A nanobody against a DUF2203 protein

A proline in a helix, flanked by leucines, marks the binding site on this DUF2203 domain-containing protein from Acidobacteriota. The structures and outcomes here are model-based predictions, and none has been checked by experiment.

Target: MSEKYFSRNEANDLLPLIGVSLVEARRKKQLLDKLRGEIVEAASRIMALGGSVPPLEELTRKKASSETLTEELTQAVNEIQQTGCVVKDLDVGLVDFPSLRRGEEIYLCWKLGEERVAYWHGVDEGFAGRKPLDDPERKESPPRLPPTVQ

Starting nanobody: QVQLQESGGGLVQAGGSLTLSCAVSGLTASNYAFGWFRQAPGKEREFVAAINWRSGSTYYTDSVKGRFTISRDNAKNTVFLQMNSLKPEDTAVYYCAAVYLGSSGSTPPSGRLIYWGQGTQVTVSS

Numbering is sequential along each chain, with no antibody scheme. Each step makes substitutions in the parent, the best nanobody so far, and is compared with it.

1. What does Y59R+L101F do? In CDR2, Tyr59 lies against target Gly19, Val20, Val23, Trp110 and Leu112 and hydrogen-bonds to the Gly113 backbone; CDR3's Leu101 grazes target Leu17. Predicted affinity decreases sharply, and no reliable pose emerges. Arginine probably suits that nonpolar patch poorly, though Phe101 may share the blame.

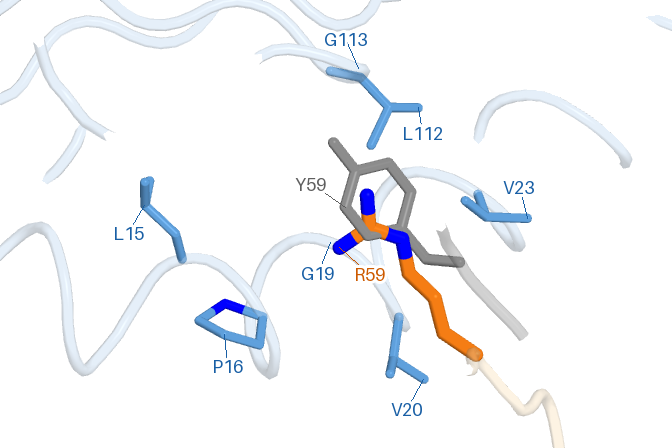
Y59R near target Val20, Val23 and Leu112, with the old side chain gray, the new one orange and target residues blue. Here and below, any dashes link polar atoms that lie close in one sampled model; a bond that most other predictions lack is treated as absent in the text.

2. How does A29L+S57A+S110P fare? CDR2's Ser57 hydrogen-bonds to target Glu24, while Ala29 in CDR1 and Ser110 in CDR3 have no lasting contact. The variant comes out far behind in the prediction, its placement uncertain. Alanine cannot keep the side-chain bond, but either loop substitution could also be responsible.

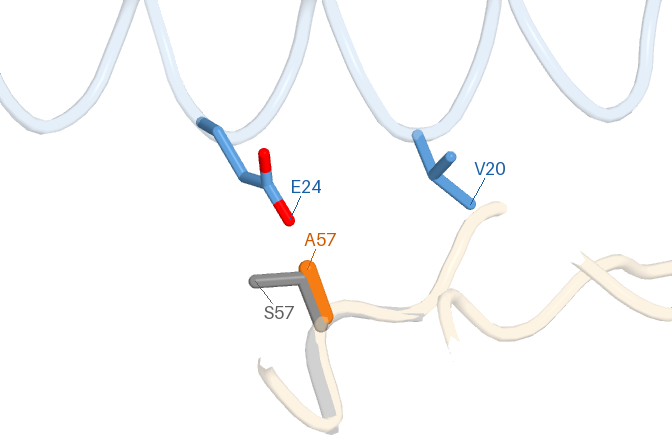
S57A overlaid on the parent's pose, beside target Val20 and Glu24.

3. What about S57A+G102P? Ser57 bonds to target Glu24, and CDR3's Gly102 has no steady partner. The pair is computed to be favorable and becomes the parent. Ala57 still touches Glu24, Pro102 meets target Leu17, and framework Phe37 and Trp116 gain contacts with target Asn12 and Asp13, respectively. Proline may stiffen the loop while adding nonpolar surface. Evidently the Ser57 bond is dispensable here.

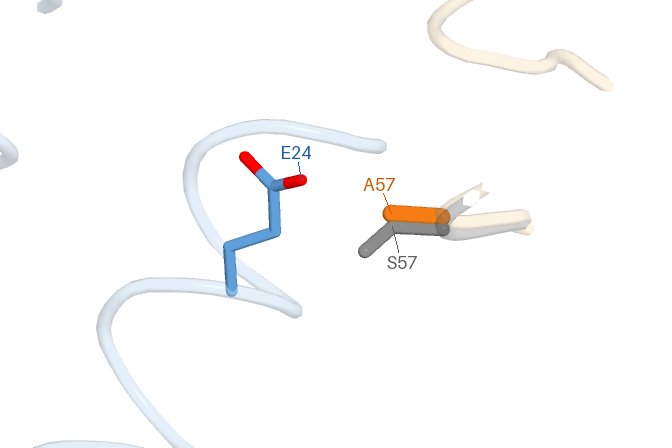
S57A beside target Glu24.

4. What follows from A29S+S106H? Neither CDR1's Ala29 nor CDR3's Ser106 holds a target contact. The pair is expected to hurt badly. The binder shifts: His106 brushes target Gln82 and Leu113 reaches target Phe6, but framework Glu44 loses its salt bridge to target Arg8. The new side chains' contacts do not explain the shift.

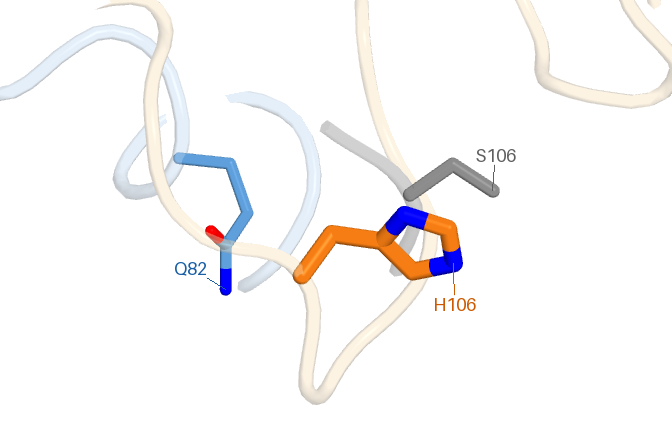
S106H near target Gln82, with the old binder overlaid on the new pose.

5. Where does Y100P+S106H+L113E lead? Of these CDR3 residues, only Tyr100 reaches the target, lightly, at Leu17. Predicted affinity decreases steeply, with no dependable pose. Proline may distort the base of the loop, although His106 also appears in the previous setback.

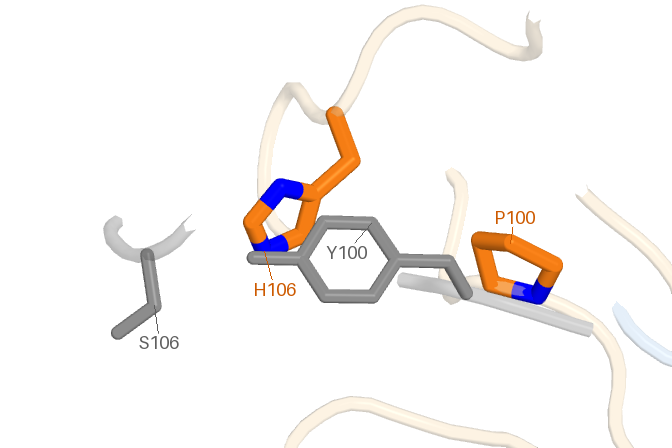
Y100P and S106H overlaid on the parent's pose, with no target residue close enough to draw.

6. What is the effect of F34L+G35P? Both CDR1 residues skim target Pro16. The combination is computed to be strongly unfavorable, and the complex is poorly defined. These positions normally lie in a strand of the nanobody's fold, which proline could disrupt.

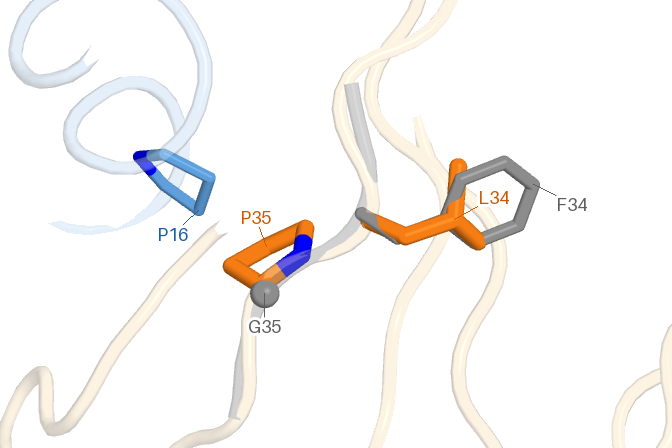
F34L and G35P overlaid on the parent's pose, near target Pro16.

7. How does Y100P+L101I+S106H compare? In CDR3, Tyr100 and Leu101 graze target Leu17, and Ser106 has no regular partner. This set comes out far behind in the prediction, without a settled pose. It shares Pro100 and His106 with step 5, casting suspicion on them without separating their effects.

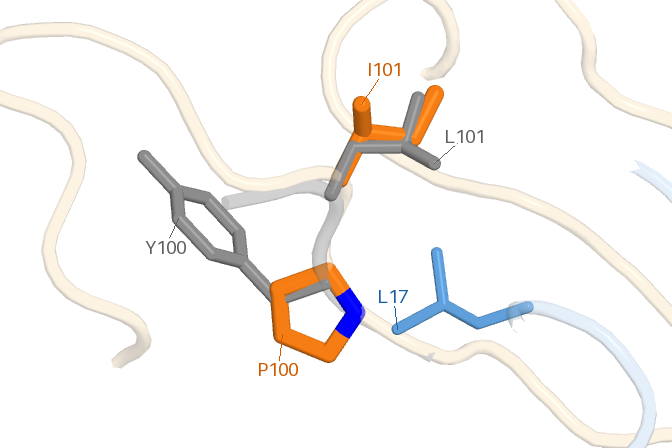
Y100P and L101I overlaid on the parent's pose, near target Leu17.

8. What happens with N52V+I114Y? CDR2's Asn52 rests on target Val20, and CDR3's Ile114 on target Asp13. Predicted affinity decreases greatly, and the binder has no clear position. Valine removes a polar group from CDR2, and tyrosine may be too bulky beside the target helix.

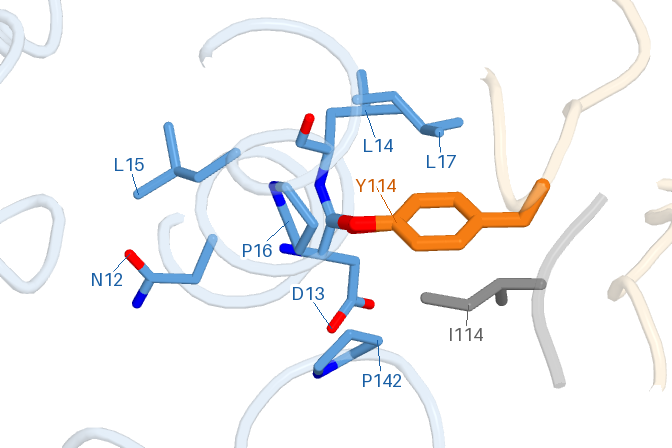
I114Y near target Asp13, Leu14 and Leu17.

9. What does A57S+T107R+L113E bring? Ala57 touches target Glu24, while CDR3's Thr107 and Leu113 make no sustained contact. Predicted affinity increases, and this becomes the parent. Ser57 restores the hydrogen bond to Glu24, though framework contacts with target Pro143 and Pro146 disappear. The bond is a plausible contributor, but Arg107 and Glu113, which have no steady target partners, could act through the loop's shape.

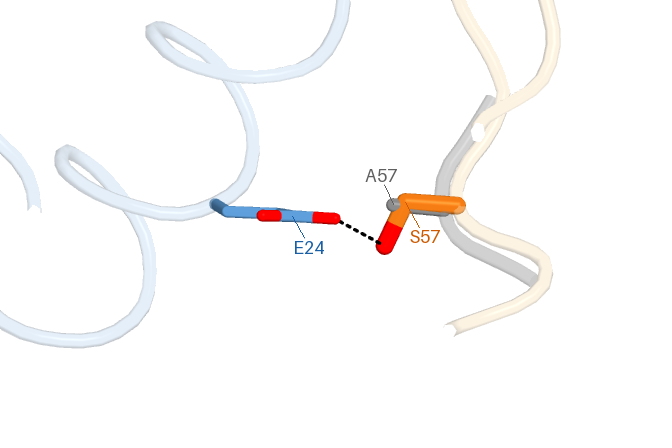
A57S beside target Glu24.

10. How does F34Y+N52D+Y100L turn out? Binder Phe34 and Tyr100 brush target Pro16 and Leu17, respectively; Asn52 touches target Val20 and now hydrogen-bonds to Glu24. The trio is expected to hurt severely and yields no trustworthy pose. Aspartate would replace a hydrogen-bond donor with a negative charge, probably repelling Glu24.

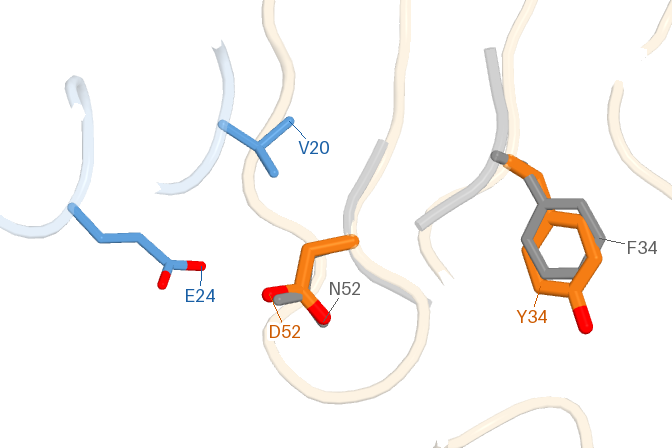
N52D and F34Y overlaid on the parent's pose, near target Val20 and Glu24.

11. What comes of G35R+A50M+S103V? CDR1's Gly35 skims target Pro16, CDR2's Ala50 sits against it, and CDR3's Ser103 bonds to target Glu79 through backbone and side chain. The result is computed to be highly unfavorable, with the pose unresolved. Two long side chains probably crowd Pro16, and valine lacks the hydroxyl that serves Glu79.

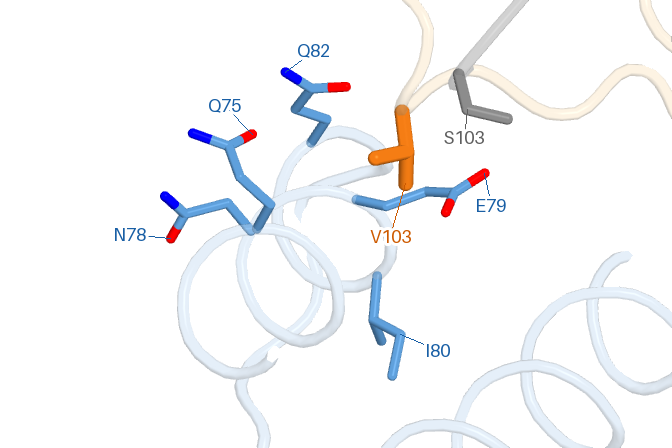
S103V overlaid on the parent's pose, near target Glu79 and Gln82.

12. And N52I+R112K? Asn52 contacts target Val20 and Glu24, whereas CDR3's Arg112 has no stable contact. In the prediction the pair comes out far behind, lacking a credible pose. Isoleucine might suit Val20 but cannot hydrogen-bond to Glu24, making it a likelier cause than the charge-preserving lysine.

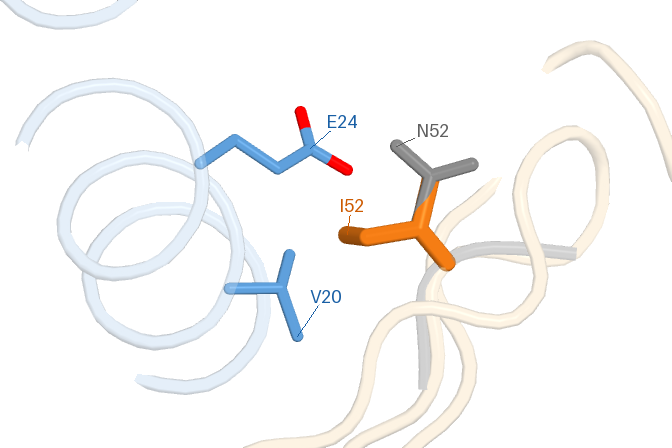
N52I overlaid on the parent's pose, beside target Val20 and Glu24.

13. What does A33V+Y100L+R112F change? CDR1's Ala33 lightly touches target Pro16, Leu17 and Val20; Tyr100 grazes Leu17, and Arg112 has no steady partner. Predicted affinity decreases. Val33 packs against all three, Phe112 reaches target Leu14, and Leu100 loses its contact. Framework Ser63 loses its backbone bond to target Glu115, which now lies close to the binder's like-charged Glu46. The extra packing may come at the expense of the framework's fit.

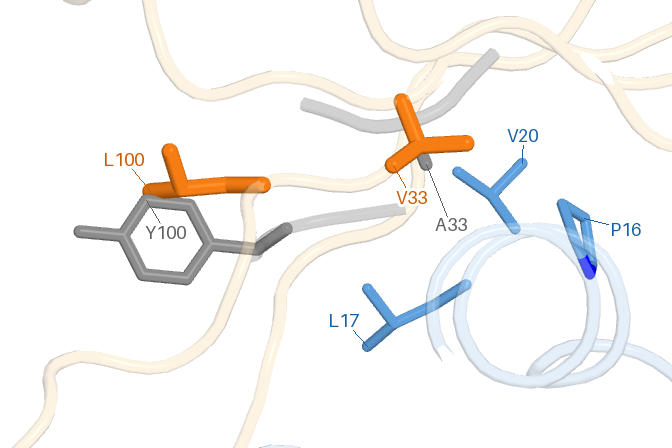
A33V and Y100L near target Pro16, Leu17 and Val20.

14. Where does N52V+S55T+Y59R land? In CDR2, Asn52 and Ser55 hydrogen-bond to target Glu24, and Tyr59 covers the patch around target Val23. The set is expected to hurt greatly, and no firm pose is found. Val52 and Arg59 each recur from earlier setbacks; losing both an amide donor and an aromatic ring may explain this one.

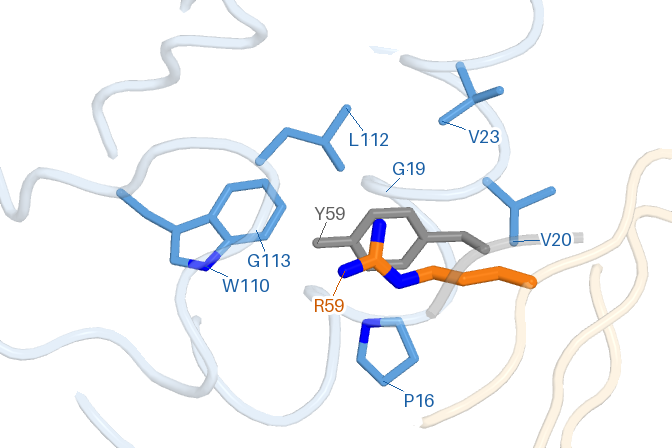
Y59R near target Val20, Val23, Trp110 and Leu112.

15. What results from S55G+P102G? Ser55 bonds to target Glu24, and Pro102 now lies against target Leu17, Glu79 and Gln82. Predicted affinity decreases sharply, leaving the placement doubtful. Glycines give up a hydroxyl and a ring and probably loosen both loops. The starting design binds in the model with Gly102, so that reversion may not be the whole cause.

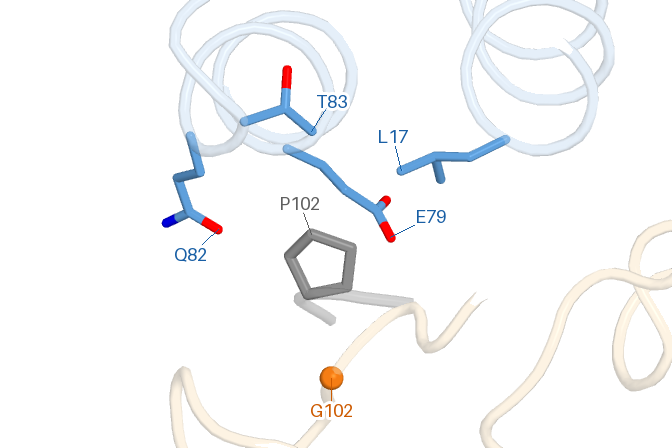
P102G overlaid on the parent's pose, near target Leu17, Glu79 and Gln82.

16. How does V99L+L101I perform? In CDR3, Val99 nestles against target Pro16 and Leu17, while Leu101 brushes target Leu17 and Glu79. The pair is computed to be very unfavorable, with no convincing pose. Leucine may overfill the space by Pro16, or isoleucine's branching may alter the loop.

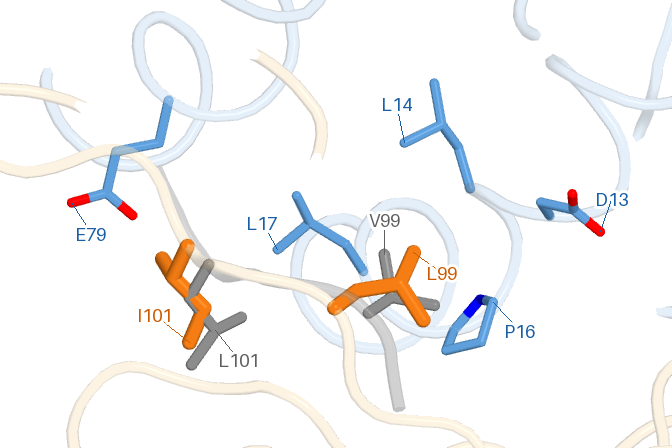
V99L and L101I near target Pro16, Leu17 and Glu79.

17. What does Y59V+I114F do? Tyr59 spans the target's nonpolar patch and bonds to its Gly113 backbone; Ile114 leans on target Asp13. The variant comes out far behind in the prediction, its pose undetermined. Valine has neither tyrosine's reach nor its hydroxyl, and a ring at 114 may fit poorly, as suspected in step 8.

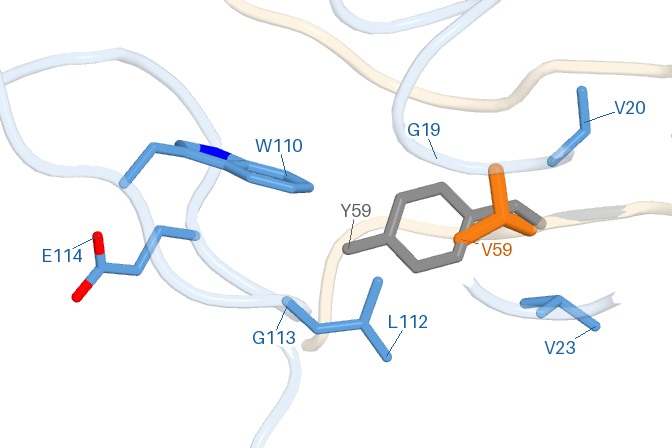
Y59V overlaid on the parent's pose, near target Val23, Trp110 and Leu112.

The best design comes from step 9. It carries G102P+T107R+L113E, with Ser57 restored, and its predicted affinity is far above the start's.

Final nanobody: QVQLQESGGGLVQAGGSLTLSCAVSGLTASNYAFGWFRQAPGKEREFVAAINWRSGSTYYTDSVKGRFTISRDNAKNTVFLQMNSLKPEDTAVYYCAAVYLPSSGSRPPSGREIYWGQGTQVTVSS

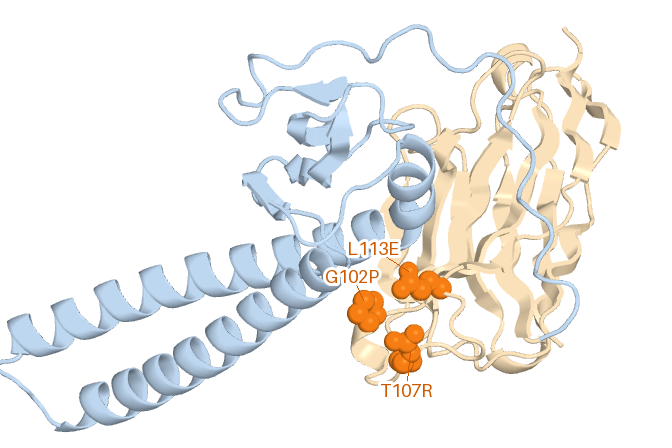
The final complex, with the target pale blue, the binder pale orange and side chains that differ from the start as orange spheres.

What does this target want? The predictions favor close nonpolar packing around its Pro16, supplied by binder Phe37, Phe47, Ala50 and Val99, and a tyrosine at binder position 59 for the Val20, Val23, Trp110 and Leu112 patch. They favor small hydrogen-bond donors facing its glutamates: Asn52, Ser55 and, less strictly, Ser57 for Glu24, and Ser103 for Glu79, with Pro102 resting on target Leu17. In the framework, Glu44 pairs with target Arg8 and Arg116, Arg45 pairs with target Asp13, and Phe47, Asp62 and Ser63 bond to the target's Gly113 to Glu115 loop.

The predictions disfavor variants with added bulk near target Pro16, nonpolar or acidic residues at binder position 52, replacements for Tyr59, aromatics at 114, histidine at 106, or proline at 35 or 100. Because substitutions always come in groups, each of these preferences remains an inference.